Reading the interface of a minibinder against a bacterial MepB family protein

The starting design is a 76-residue minibinder that lays its second helix across loops and strands of a bacterial MepB family protein, with its third helix alongside.

Target sequence: MPPDLLLVIDTIYKPCGLVFTELKPEEESAEYDAFTFKINNQSIKYRAAKITPTKTGQFVTIWKRNGKGPIEPFHISDDWDLVIISTRNDNKLGQFIFPKHTLYNKGIVSGNEKEGKRGVRVYPPWDKAVNKQAEKTQKWQLDYFIDFTNKNDIDNAKLQQLLFITNTSLLQH

Starting design: MTKEEAVLAFLDKAPEGEKNANLLMEGYEFMDDLLDDGGDFMDSFRNFVVRKTGSTDLSKDELKKYFLEFLEERSQ

Backbone model:
Amino acid sequence: MPPDLLLVIDTIYKPCGLVFTELKPEEESAEYDAFTFKINNQSIKYRAAKITPTKTGQFVTIWKRNGKGPIEPFHISDDWDLVIISTRNDNKLGQFIFPKHTLYNKGIVSGNEKEGKRGVRVYPPWDKAVNKQAEKTQKWQLDYFIDFTNKNDIDNAKLQQLLFITNTSLLQH
Amino acid sequence: MTKEEAVLAFLDKAPEGEKNANLLMEGYEFMDDLLDDGGDFMDSFRNFVVRKTGSTDLSKDELKKYFLEFLEERSQ
Repeated sequence: MPPDLLLVIDTIYKPCGLVFTELKPEEESAEYDAFTFKINNQSIKYRAAKITPTKTGQFVTIWKRNGKGPIEPFHISDDWDLVIISTRNDNKLGQFIFPKHTLYNKGIVSGNEKEGKRGVRVYPPWDKAVNKQAEKTQKWQLDYFIDFTNKNDIDNAKLQQLLFITNTSLLQH
Repeated sequence: MTKEEAVLAFLDKAPEGEKNANLLMEGYEFMDDLLDDGGDFMDSFRNFVVRKTGSTDLSKDELKKYFLEFLEERSQ
């Protein structure tokens, strides 16, 4: 079990009443803690991003292998709903929660006539973007970011919205 | 440093030996870290390797060979 995924599940998601099922590792991208699971009815592709030596932001692979073929970007027709990417820098921890359609609109997930990407750089709020392209990327990515550094400061409304959870699930108890 | 020089430097530091399915992934991470378009450049090379061989599980020497062929194709 990836340590940051376990931490967030146990201290944040489960206390919020979220049900985790079908948790299993993915052989591809194991170096980025690749896991799949369901949260309630949402199918999740999970990764932990890595800090790299030179550039700001954190790098993560987002690809698949179908059988013995080559690695491919994910595709809009794939049967999953969200990509969750953990980012950490010392005591700072957060997650990007990206809907498949958002990643498709940003050219990261493939469509029928446009190939996506096999890796992305994500910019949590504590990573300083050093050029205009990185700033533009960080700006849109942060719309999908939840800061988990301090449990008392978590934006629960944004978390529910990003996970496509209705208040009905939480109102049952 | 040029993108070409960066890829060759990465491959020079890679372990000698048998096929390694991870070298192209490690190269992608390295190039993305080093240069703004490095990831895209490395992905273009990876696509070339797949087109020529049907595989990404290649040795350091095989990747060097195909990288030189890739550069020749681009220089037309």

In binder helix 2, Glu29, Asp32 and Asp33 meet a basic and polar target patch formed by Lys50, Thr52, Thr54, Lys55 and Arg121. The binder's Met25 rests on target Trp63, and its helix 3 reaches target Pro70, Ile71 and Arg118. All structures and binding outcomes here come from computation, not measurement.

1. The first step is Y28A/D33R. Binder Tyr28 lies against target Phe59, Arg118 and Gly119, while Asp33 hydrogen-bonds to target Thr52, Thr54 and the Lys55 backbone. The result is a predicted loss, so the start remains the best design so far. The variant has no reliable placement. Removing the ring or bringing arginine into a basic patch could each be responsible.

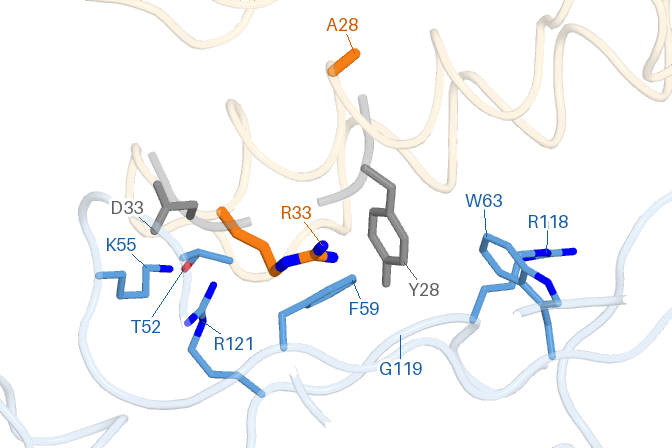
Y28A/D33R overlaid on the earlier pose, with old side chains in gray, new ones in orange and target residues, including Thr52, Phe59 and Arg118, in blue. In every panel, a dashed line is a polar contact in that particular model; the description keeps to bonds found in a majority of the models.

2. N22K/L35F changes binder Asn22, which has no steady partner, and Leu35, whose backbone hydrogen-bonds to target Lys55. The modelled interface improves greatly, and both substitutions are carried forward. Lys22 forms a salt bridge with target Glu31, and Phe35 keeps the backbone bond. Elsewhere, binder Leu24 meets target Ile71 and binder Arg46 pairs with target Glu72. The charge pair with Glu31 is a plausible contributor, though neither substitution is tested alone.

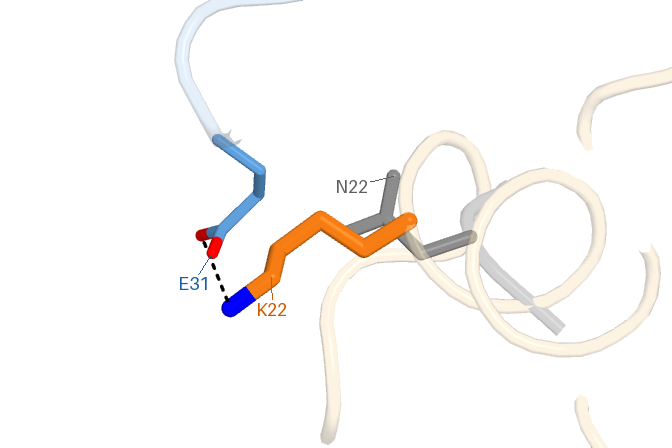
N22K beside target Glu31.

3. D32S shortens a binder aspartate that touches target Phe59, pairs with Arg121 and makes a backbone hydrogen bond to Lys55. The predicted effect is strongly negative. Ser32 keeps only Phe59, and the bond from binder Phe35 to target Lys55 is among the contacts lost elsewhere. The Arg121 salt bridge probably helps seat the whole helix.

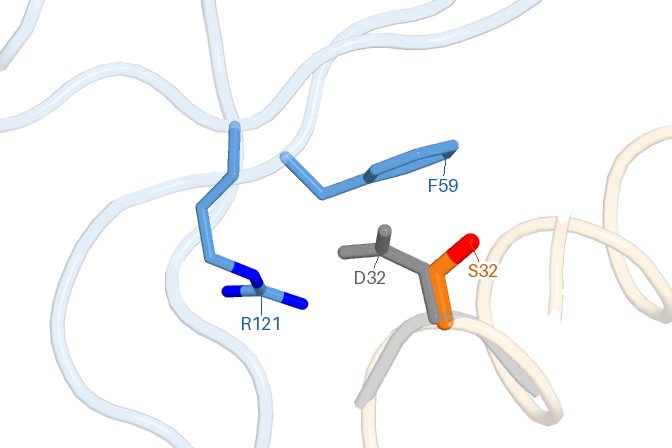
D32S with target Phe59 and Arg121.

4. E29Y replaces the binder glutamate that pairs with target Lys50, hydrogen-bonds to Tyr32 and rests on Thr52 and Phe59. A large predicted loss follows. Tyr29 lies against target Lys50, Thr52, Pro53 and Phe59 but makes neither polar interaction, suggesting that extra packing cannot stand in for the carboxylate.

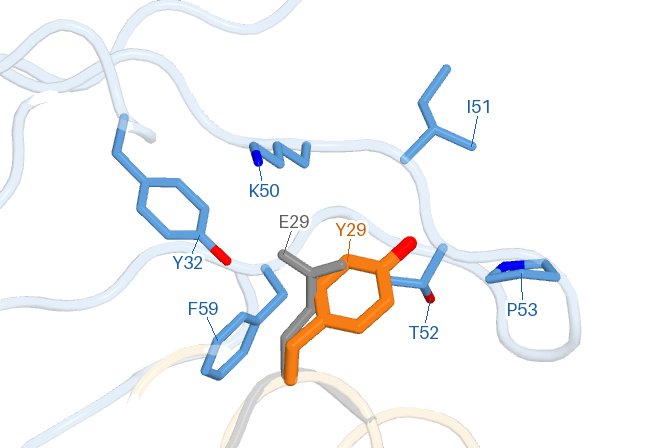
E29Y among target Tyr32, Lys50, Thr52 and Phe59.

5. D32M/D33E alters neighbouring binder aspartates, the first paired with target Arg121 and the second bonded to the target loop from Thr52 to Lys55. The modelled interface deteriorates sharply, leaving no trustworthy pose. Losing the charge at position 32 would fit step 3, but this step cannot separate the two substitutions.

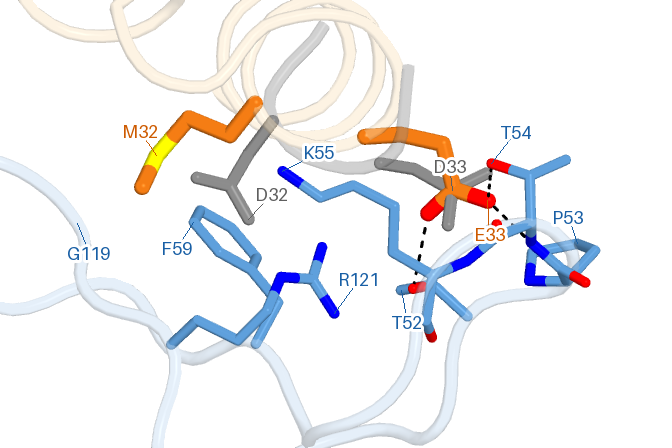
D32M/D33E near target Thr52, Thr54, Phe59 and Arg121.

6. D33E alone lengthens the binder side chain that bonds to target Thr52, Thr54 and the Lys55 backbone. This brings a large predicted loss. Glu33 keeps those bonds and even adds a salt bridge to target Arg121, so the contacts do not explain the result. Perhaps the extra methylene fits this loop only with strain.

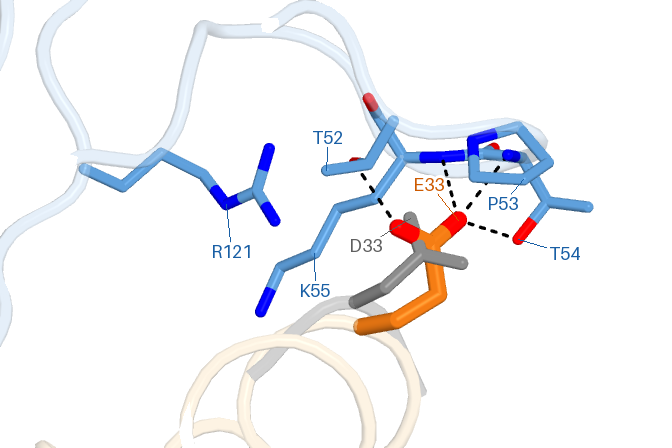
D33E with target Thr52, Thr54, Lys55 and Arg121.

7. E29R/D40T replaces two binder acids: Glu29, paired with target Lys50, and Asp40 in helix 3, paired with target Lys117. The predicted effect is heavily negative, and the binder's position becomes uncertain. Arginine may be repelled by Lys50, although losing the Lys117 pairing could also matter.

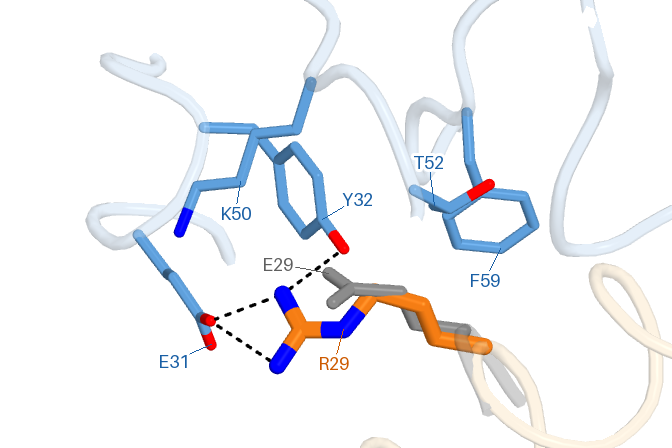
E29R near target Glu31, Tyr32 and Lys50.

8. Y28W/D33W puts tryptophans in place of binder Tyr28, now resting on target Trp63 and Arg118, and Asp33, at the target's threonine loop. The modelled interface deteriorates severely, with no dependable contacts to inspect. A site that disfavors glutamate seems unlikely to accept tryptophan, but the share due to Trp28 is unknown.

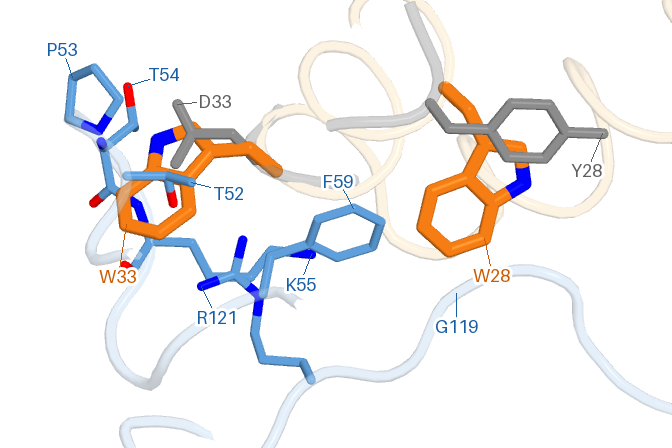
Y28W/D33W overlaid on the earlier pose, near target Thr52, Thr54 and Phe59.

9. D36N swaps acid for amide in the binder loop after helix 2, where Asp36 forms a salt bridge with target Lys55. The predicted loss is large, and no convincing pose emerges. Since asparagine is nearly the same size, the missing charge is the likely cause.

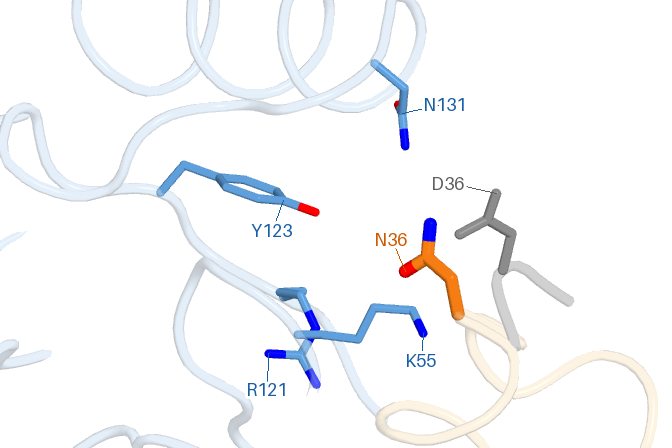
D36N with target Lys55, Arg121, Tyr123 and Asn131.

10. K22G/D33Y changes binder Lys22, the partner of target Glu31, and Asp33, the partner of target Thr52 and Thr54. The predicted effect is strongly negative, and the variant cannot be placed with confidence. Glycine removes a charge and may loosen the helix, while tyrosine may crowd the target loop.

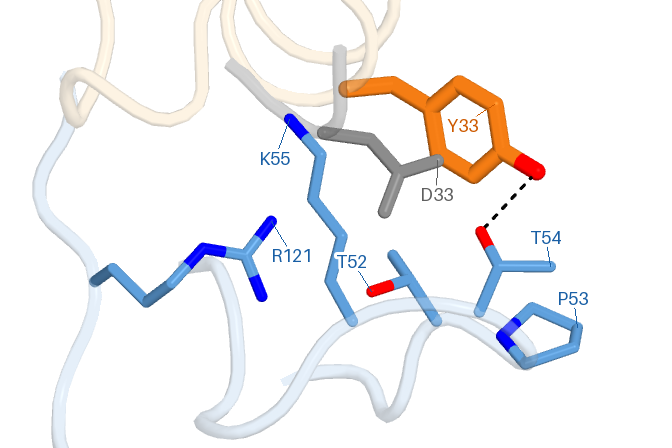
D33Y beside target Thr52, Pro53, Thr54 and Lys55.

11. K22Y exchanges only the binder lysine paired with target Glu31. The modelled interface deteriorates greatly, and the pose is unresolved. Losing the salt bridge probably hurts, but the start sits on the target with a neutral Asn22, so the bulky ring may add its own cost.

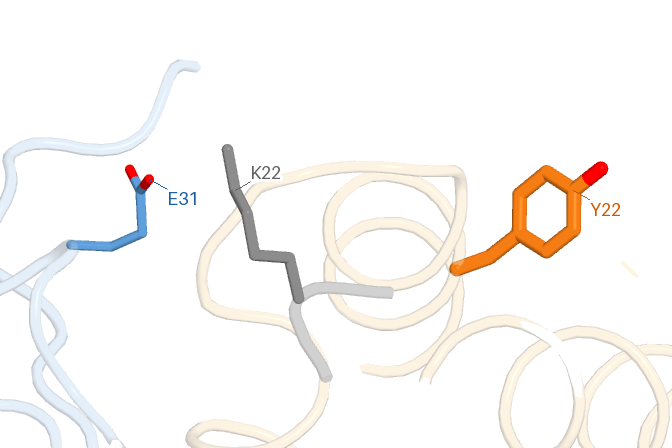
K22Y overlaid on the earlier pose, beside target Glu31.

12. D32E/D57G lengthens binder Asp32, paired with target Arg121, and strips the side chain from binder loop residue Asp57, paired with target Arg65. A large predicted loss results, without a reliable pose. Either a poor fit for the longer acid or the missing Arg65 bridge could account for it.

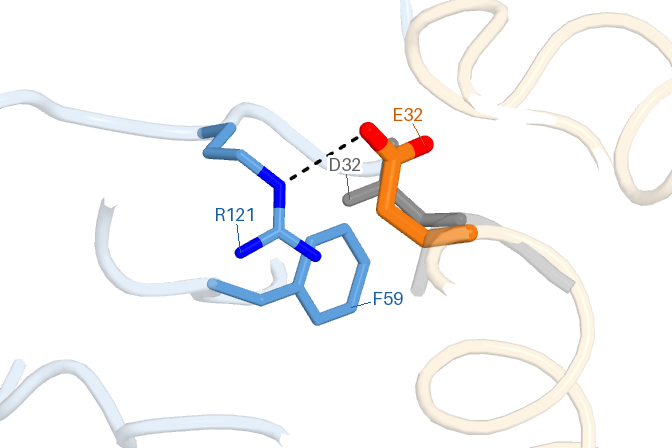
D32E with target Phe59 and Arg121.

13. D43W replaces an aspartate in binder helix 3 that pairs with target Arg118 but also sits near the like-charged Glu115. The predicted effect is sharply negative, and no clear binding mode remains. Any relief from repulsion is apparently outweighed by the lost salt bridge or the added bulk.

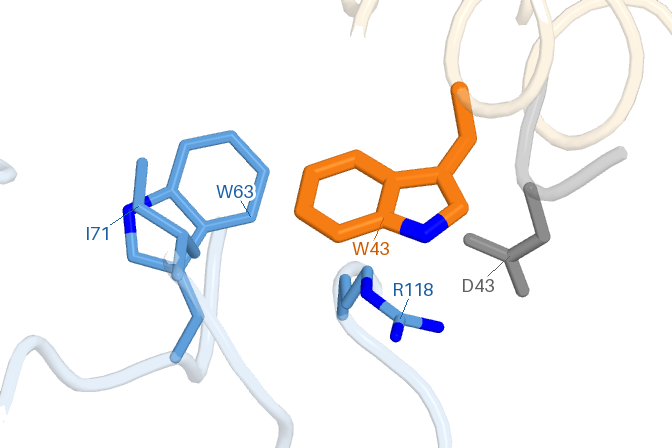
D43W near target Trp63, Ile71 and Arg118.

14. Y28Q trades the binder ring lying on target Trp63 and Arg118 for a flexible amide. The outcome is a predicted loss. Gln28 touches target Phe59 instead. Binder Asn47 gains a hydrogen bond to target Arg118, but binder Leu24 and Met25 lose target Ile71 and Thr61, respectively. The tyrosine probably supports the packing around it.

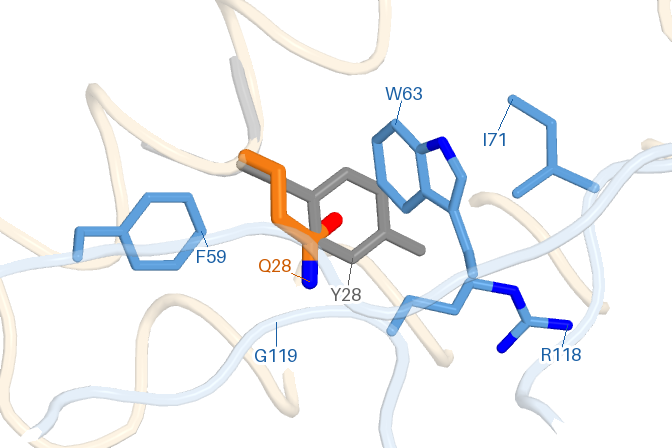
Y28Q among target Phe59, Trp63, Ile71 and Arg118.

15. E26K reverses the charge of binder Glu26, which has no steady contact in the best design so far, though it lies near target Glu31 in the start. The modelled interface improves, and the substitution is kept. Lys26 takes over the Glu31 salt bridge from Lys22, despite being close to target Lys50. Binder Ala21 replaces Leu24 against target Ile71, and the binder's Gly38 backbone bonds to target Lys117. The likely benefit is a better charge match around Glu31.

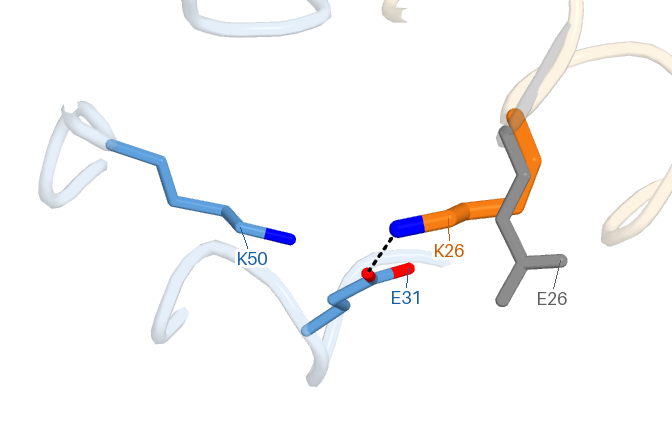
E26K with target Glu31 and Lys50.

The best design overall is N22K/E26K/L35F, a large predicted gain over the start, with a confidently modelled interface.

Final design: MTKEEAVLAFLDKAPEGEKNAKLLMKGYEFMDDLFDDGGDFMDSFRNFVVRKTGSTDLSKDELKKYFLEFLEERSQ

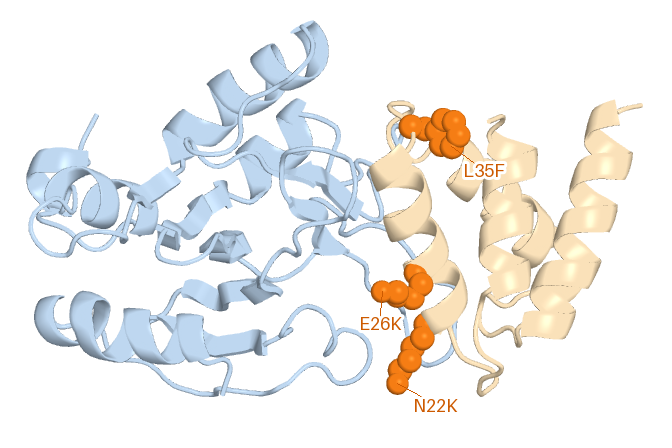
The final complex, with the target in pale blue, the binder in pale orange and side chains that differ from the start as orange spheres.

Against this target, the predictions favor an acidic binder face: Glu29 for target Lys50 and Tyr32, Asp32 for Arg121, Asp33 for the Thr52 to Lys55 loop, Asp36 for Lys55 and Asp43 for Arg118. Near target Glu31 the preference reverses, favoring lysines at binder positions 22 and 26. Tyrosine is preferred to glutamine for packing at binder position 28, while Phe35 makes a backbone contact and its own contribution is unresolved. The predictions argue against neutralizing those acids, replacing charged contacts with bulky aromatics, or lengthening Asp33 by even one carbon.